# A helical minibinder against bacterial transketolase

The binder covers a largely helical surface of bacterial transketolase. A hydrophobic patch of leucines, a phenylalanine and small residues is bordered by polar and charged side chains, some from neighbouring loops.

Target sequence: MAYATNKADIDDAIYALRLRLKILDLIRKAKSGHTAGSLSCIDFIYILYKHILQINQKYIHDPNRDRYIQSKGHAVEALYIVLSEMGYFDPQLLDTYLGFCSDFIGHVTKKVPGIEQSTGSLGHGLSLGAGIALSGQLNSQSYRVFVLLGDGEMTEGSVWEAALFSAHYKLSNLIAVVDRNRLQITDTTDILMKTEPLADKFTSFGWHVVEIDGHDITQLKTSLGSPPSYKDKPTVILMNTIKGSGISYMENDITWHHKVPTDEEYNLAVNEIKTKIQLMRA

Starting binder, 68 residues: SYLVELAEDFVDYIVGEYVENGDYDKGREAFDQLHEIFKDFARDMGYSEEDIEELDELYEELREEFFS

In silico complex, binder last:
């Protein structure tokens, strides 16, 4: 976890650590879920909803609201936990997660209050976000559109067609956020080579590119609060993240991509998080 | 094609939202705007006349879906 330097950022970092425990508890009780993937993006989703999105929870269909599209569907647990904590629905509804006839299923669905669009694992979220951003410009509305993409989506042609369209029409109200799990690769040279083409690709497509530590609360607030920084370019934020971030025995362990924590593993995570919070408050 | 997929995604979201809210006039206006925007995009990017015809065919199908 990146070290915060002011009290508000420290409080947010502590809150995000507690959200990790709620994600783990949800997955443990359901005996299924996207453990490492949800932990890698929880800091971003929390900061986005807590501090960045201009939305009214009592009027979630306000035409002037900021929008969030989660194209990275294999981390839906993080989104459910954040929406629950922000008051979009009764937290007790999560007791039905993955249950028979539950609206709370293992991928992003608009049946859940606060979710804009159903975006399975197919990576069409950037095209939907571009459409929403275009609509806002055509209607002279000032809302922003944030789209979370997984790094695995970057090989899909539909993503690059949407990126080309977005730059062509100067959709400065569109912010793409890429969850890039650089620490999954043990060869530092391979990691650098693969990362450099992604930033260069977006730059060549006419986007403004920002690279951050996706677990640093201050960098998240600064980068997400800045757009539109350029009036004629969409922005992409490349977040350097760790799958399993925040729980030492889950970090950089490929088995946690699909593994559900046992009761003992959950209790270890609780103790680790408590210790981290005590140190951050000292 | 990715052009056709992108165009369909835009219509489904933008026009579909107007139609779900009962605002058929704004839905029709948005539909026609999107059609022209995508044809202009296709020309600017050098898409073939066959791609543009495919786009026109998509829009005729969608018009019946949303406004018939």
């Amino acid at each position: 976890m990146a070290y915060a330097t002011n009290k508000a950022d420290i409080d947010d970092a502590i809150y995000a650590l507690r959200l990790r425990l709620k994600i783990l508890d949800l997955i443990r009780k359901a005996k299924s879920g996207h453990t490492a993937g949800s932990l890698s993006c929880i800091d971003f989703i929390y900061i986005l909803y807590k501090h960045i999105l201009q939305i009214n929870q009592k009027y979630i269909h306000d035409p002037n609201r900021d929008r969030y599209i989660q194209s990275k569907g294999h981390a839906v647990e993080a989104l459910y936990i954040v929406l629950s904590e922000m008051g979009y629905f009764d937290p007790q509804l999560l007791d039905t997660y993955l249950g028979f006839c539950s609206d709370f299923i293992g991928h992003v669905t608009k049946k859940v209050p606060g979710i804009e669009q159903s975006t399975g694992s197919l990576g069409h979220g950037l095209s939907l976000g571009a459409g929403i951003a275009l609509s806002g410009q055509l209607n002279s509305q000032s809302y922003r559109v944030f789209v979370l993409l997984g790094d695995g989506e970057m090989t899909e042609g539909s993503v690059w067609e949407a990126a080309l369209f977005s730059a062509h029409y100067k959709l400065s109200n569109l912010i793409a956020v890429v969850d890039r799990n650089r620490l999954q690769i043990t060869d530092t040279t391979d990691i650098l080579m693969k990362t450099e083409p992604l930033a260069d690709k977006f730059t060549s497509f006419g986007w403004h590119v920002v690279e951050i530590d996706g677990h640093d609360i201050t960098q998240l607030k600064t980068s997400l609060g800045s757009p539109p920084s350029y009036k004629d370019k969409p922005t992409v934020i490349l977040m350097n993240t760790i799958k399993g971030s925040g729980i030492s025995y889950m970090e950089n362990d490929i088995t946690w991509h699909h593994k559900v924590p046992t009761d003992e593993e959950y209790n270890l995570a609780v103790n680790e998080i408590k210790t981290k919070i005590q140190l951050m408050r000292a | 094609s990715y052009l056709v997929e992108l165009a369909e995604d835009f219509v489904d979201y933008i026009v579909g939202e107007y139609v779900e809210n009962g605002d058929y006039d704004k839905g029709r206006e948005a539909f026609d705007q999107l059609h022209e925007i995508f044809k202009d995009f296709a020309r600017d990017m050098g898409y073939s006349e066959e791609d543009i015809e495919e786009l026109d065919e998509l829009y005729e199908e969608l018009r019946e879906e949303f406004f018939s």

Binder helix 1 lays L6, F10 and I14 on this patch, while its D9, Y18 and E20 make polar contacts. Helix 2 sets I37, F38 and F41 against target F165, and Y47 in the following loop hydrogen-bonds to target E161.

Every structure and every effect on binding described here is computed by a predictive model, not measured. Each trial mutates the binder and is compared with the baseline, the best design up to that point.

## The surface around target E161 and F165

Trial 1 introduces Y47R, and predicted binding is stronger. The tyrosine's hydrogen bond to target E161 becomes a salt bridge, and pairing the carboxylate with a positive charge probably accounts for the gain. R47 enters the baseline.

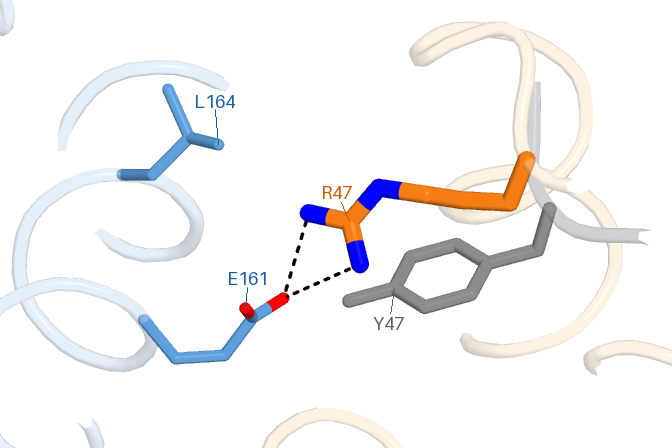
Y47R beside target E161 and L164, with the old side chain in gray, the new one in orange and target residues in blue. Each close-up shows one of several predicted models, with close polar atoms joined by dashes; the text follows the consensus of the predictions, so the two can differ.

In trial 2, F10I/F41Y/M45L makes predicted binding much weaker. Binder F10 touches target A130, G131, L134 and F165, whereas the smaller isoleucine reaches only G131. Position 41 loses target L164 and a backbone hydrogen bond with Y169, and L45 lacks the methionine's contacts with L164 and H168. New polar contacts from binder Y13 and E17 do not compensate. Lost hydrophobic packing is a likely cause, though no one mutation can be blamed.

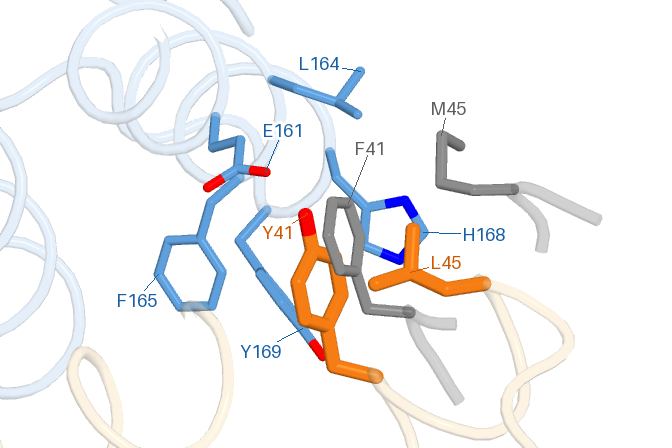
F41Y and M45L with target E161, L164, F165, H168 and Y169.

Trial 3, Y2N alone, leaves predicted binding essentially unchanged. Asparagine rests against target G157, S158 and E161 just as tyrosine does, suggesting that this site does not need an aromatic ring. The baseline keeps Y2.

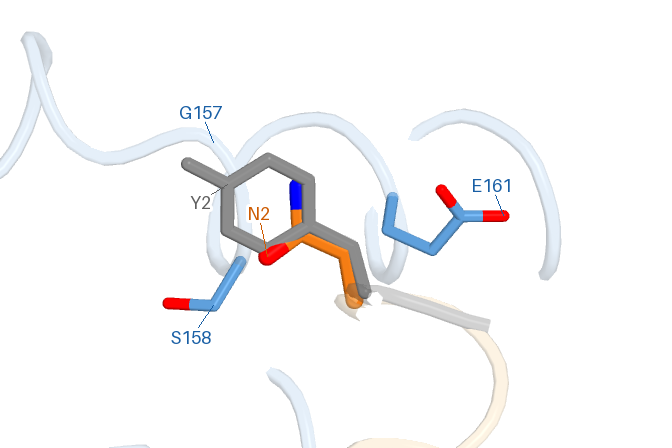
Y2N next to target G157, S158 and E161.

With Y2N/N21R/F41Y/R47Y, trial 4 gives stronger predicted binding. The hydroxyl added at position 41 allows a hydrogen bond to target E161, while the ring leaves L164 but stays against F165, H168 and Y169. Binder N2 touches target G157 and E161, R21 has no lasting contact, and position 47 reverts from a salt bridge to a hydrogen bond. The new bond from Y41, absent in trial 2, is a plausible source of the gain, but its effect is not isolated. All four mutations are carried forward.

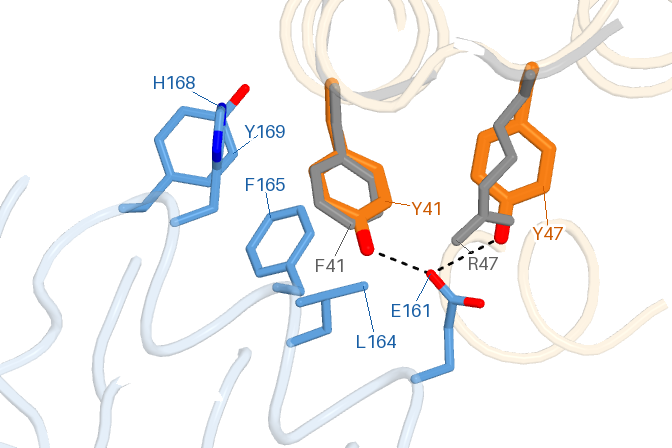
F41Y and R47Y with target E161, L164, F165, H168 and Y169.

## The contact faces of the two helices

Trial 5 combines N2Y/I37F/Y41I, and predicted binding is far weaker. The variant cannot be placed reliably on the target, so its contacts are unknown. In the baseline, I37 fits among target L138, F165 and Y169. Phenylalanine may crowd that space, and isoleucine at position 41 offers neither the ring nor the hydroxyl of tyrosine.

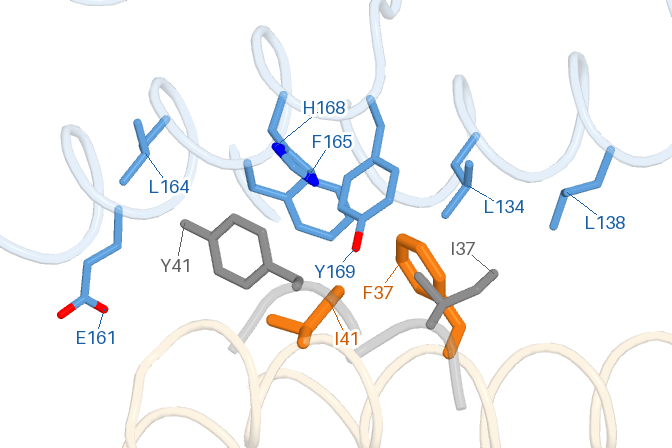
I37F and Y41I among target residues including L138, E161, F165 and Y169.

N2K/D9S/I37A/D44F, in trial 6, also yields much weaker predicted binding, with no dependable bound arrangement. Baseline D9 hydrogen-bonds to target H124 and S127, and D44 to target H168. Replacing both aspartates while shortening I37 may remove polar anchors and hydrophobic packing at once.

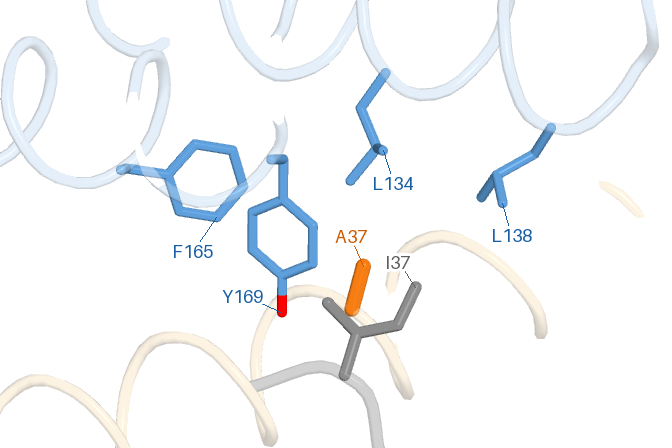
I37A with target L134, L138, F165 and Y169.

Trial 7 tests D9F/E17Q/Y41A, for which predicted binding is far weaker. The binder's placement is uncertain, so only the old contacts offer clues. Phenylalanine cannot reproduce the side-chain hydrogen bonds of D9, and alanine removes the ring that lies against target F165, H168 and Y169. Binder E17 only grazes target Q117 in this baseline.

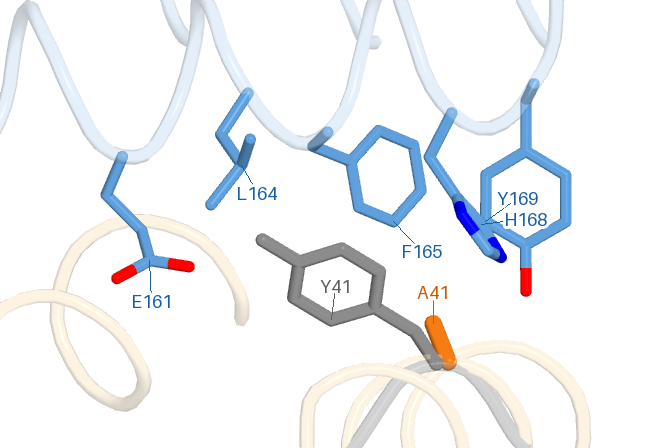
Y41A, overlaid on the baseline pose, with target E161, L164, F165, H168 and Y169.

For E17I/E20T/Y41R in trial 8, predicted binding is again much weaker, and no reliable complex emerges. Threonine lacks the charge with which binder E20 pairs with target K110, and arginine brings a flexible, charged chain to a site lined by aromatic rings. Either could contribute. The trial 4 design remains the baseline.

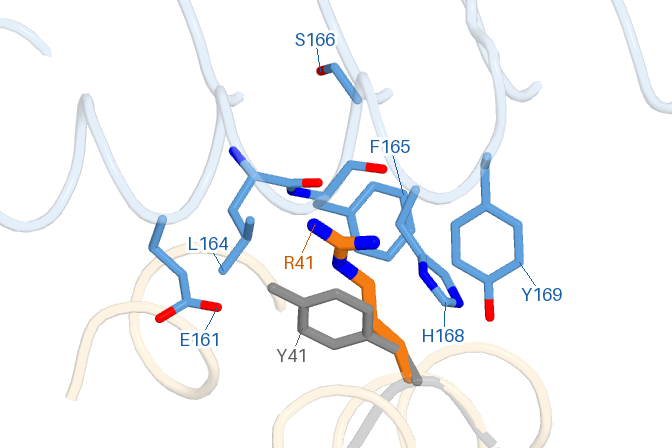
Y41R, superimposed on the baseline pose, near target E161, F165, H168 and Y169.

## The loop after helix 2 and its neighbours

Trial 9 makes D12Y/G46N/Y47R, giving stronger predicted binding. R47 again replaces a hydrogen bond to target E161 with a salt bridge, and binder N2 picks up a contact with target S158. Positions 12 and 46 have no persistent target contact before or after. Since Y47R alone helps in trial 1, it is the likeliest contributor. All three mutations join the baseline.

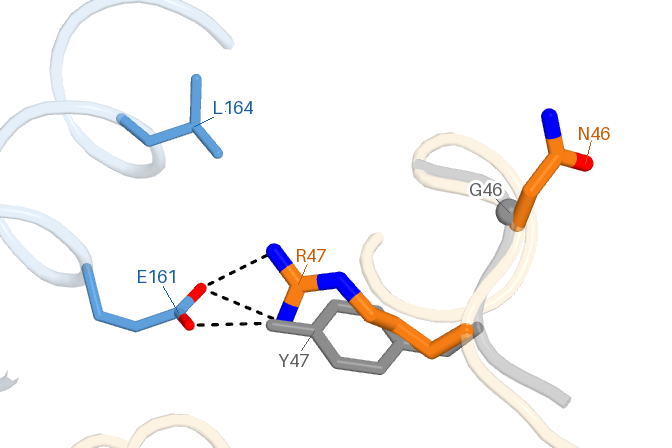
Y47R and G46N with target E161 and L164.

In trial 10, D9L/Y41F/R47N leads to far weaker predicted binding. L9 still touches target S127 but forms no hydrogen bond to it or to H124. F41 keeps its aromatic neighbours but loses the hydrogen bonds with target E161 and Y169, and N47 no longer engages the target. The salt bridge from binder E20 to target K110 also disappears. Much of the packing survives, which suggests that packing alone cannot stand in for these polar links.

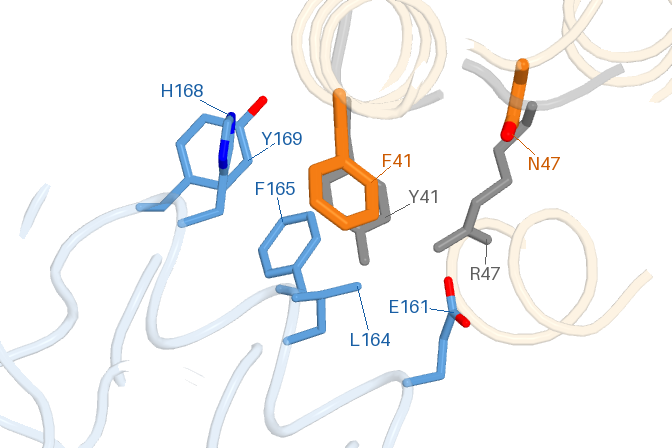
Y41F and R47N beside target E161, L164, F165, H168 and Y169.

Trial 11 applies Y41L/D44S/M45H, and predicted binding is much weaker. All three original residues touch target H168, with D44 hydrogen-bonding to it and M45 also covering target L164. The variant's position cannot be assigned with confidence, but disruption of this cluster is a reasonable explanation.

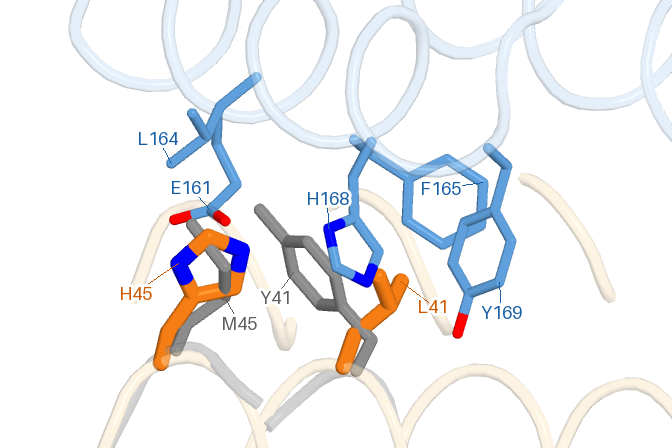
Y41L and M45H, laid onto the baseline pose, with target E161, L164, F165, H168 and Y169.

## Along helix 1 and across to helix 2

N2E/E17Y/D44S makes predicted binding weaker in trial 12. Binder E17, which hydrogen-bonds to target Q117 in the current baseline, gives way to a tyrosine with no stable contact. S44 merely brushes target H168, without the aspartate's hydrogen bond. E2 retains the contacts of N2 but places a negative charge beside target E161. The lost bonds, charge repulsion or both may be responsible.

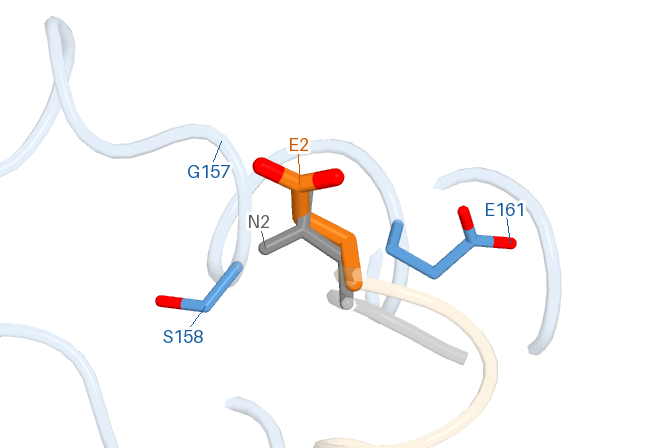
N2E next to target G157, S158 and E161.

Trial 13, the single mutation R21Q, has no appreciable effect on predicted binding. Neither side chain makes sustained contact with the target, consistent with a position that contributes little to the interface. R21 stays in the baseline.

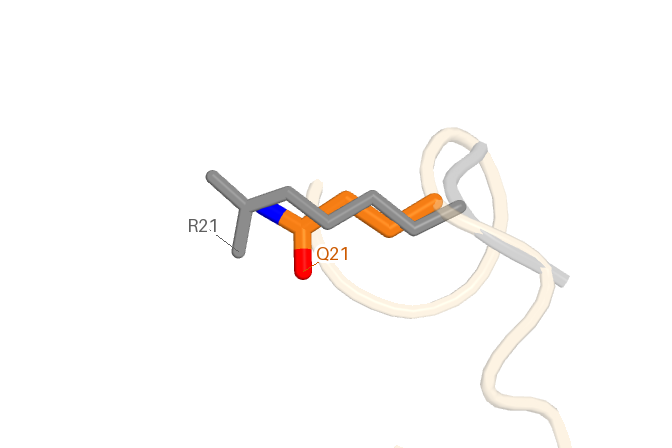
R21Q, with no target residue near enough to be drawn.

With N2Q/Y18H/I37L/Y41V in trial 14, predicted binding is far weaker, and the bound geometry is unresolved. Valine is probably too small to cover the surface that Y41 occupies, and it has no hydroxyl for target E161. The shorter H18 may miss the tyrosine's hydrogen bond to target N139, and L37 may fit differently against target F165. These effects cannot be separated.

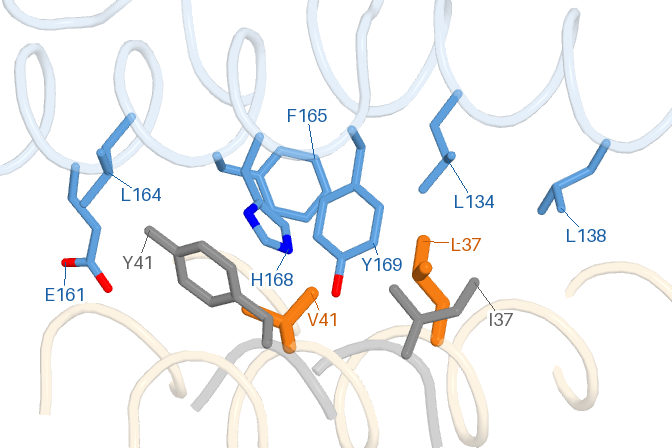
Y41V and I37L among target residues including L138, E161, F165 and Y169.

Trial 15 introduces D9Q/Y13M/I14Q, and predicted binding is weaker. Q9 keeps a hydrogen bond to target S127 but not to H124, and position 13 shifts from target Q117 to L128 and I132. Q14 still touches target S135 and now hydrogen-bonds to the backbone of G131, while binder E20 loses its salt bridge to target K110. The new contacts may not repay the lost ones or the cost of putting an amide where isoleucine packs. The baseline is retained.

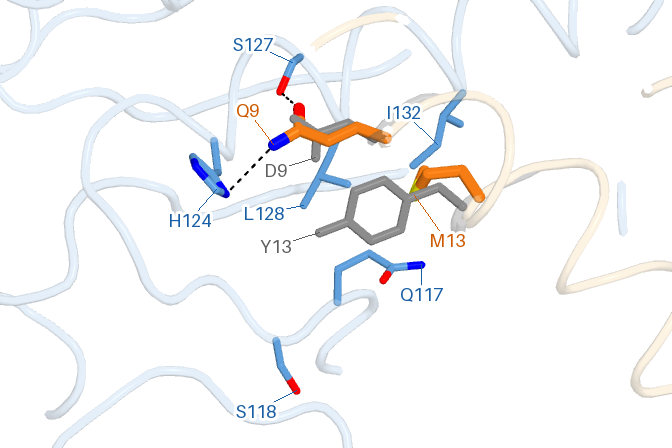
Y13M and D9Q with target Q117, H124, S127, L128 and I132.

## What the surface asks of a binder

The best design overall is that of trial 9. It differs from the start by Y2N/D12Y/N21R/F41Y/G46N/Y47R, its predicted binding is much stronger, and its interface is modelled with confidence.

Final binder: SNLVELAEDFVYYIVGEYVERGDYDKGREAFDQLHEIFKDYARDMNRSEEDIEELDELYEELREEFFS

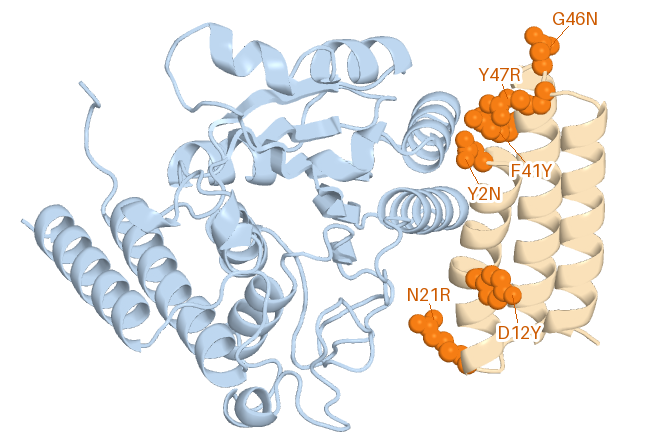
The final complex, with the target in pale blue, the binder in pale orange and side chains that differ from the start as orange spheres.

The predictions favor a hydrophobic core of binder L6, F10, I37 and F38 around target F165, flanked by I14 and M45. They also favor two polar partners for target E161. Arginine at position 47 supplies a salt bridge, the only gain isolated by a single mutation. Tyrosine at position 41 supplies a hydrogen bond while its ring meets target F165, H168 and Y169.

Around this core, the favored designs keep acidic side chains: D9 for target H124 and S127, E17 for Q117, E20 for K110 and D44 for H168. Binder Y18 adds a hydrogen bond to target N139. Position 2 accepts tyrosine or asparagine, and position 21 arginine or glutamine.

The predictions argue against shrinking F10 or replacing D9, I37, Y41, D44 or M45, although each of these warnings rests on combined mutations. Overall, they favor keeping the hydrophobic patch covered while giving the polar residues at its edge complementary partners.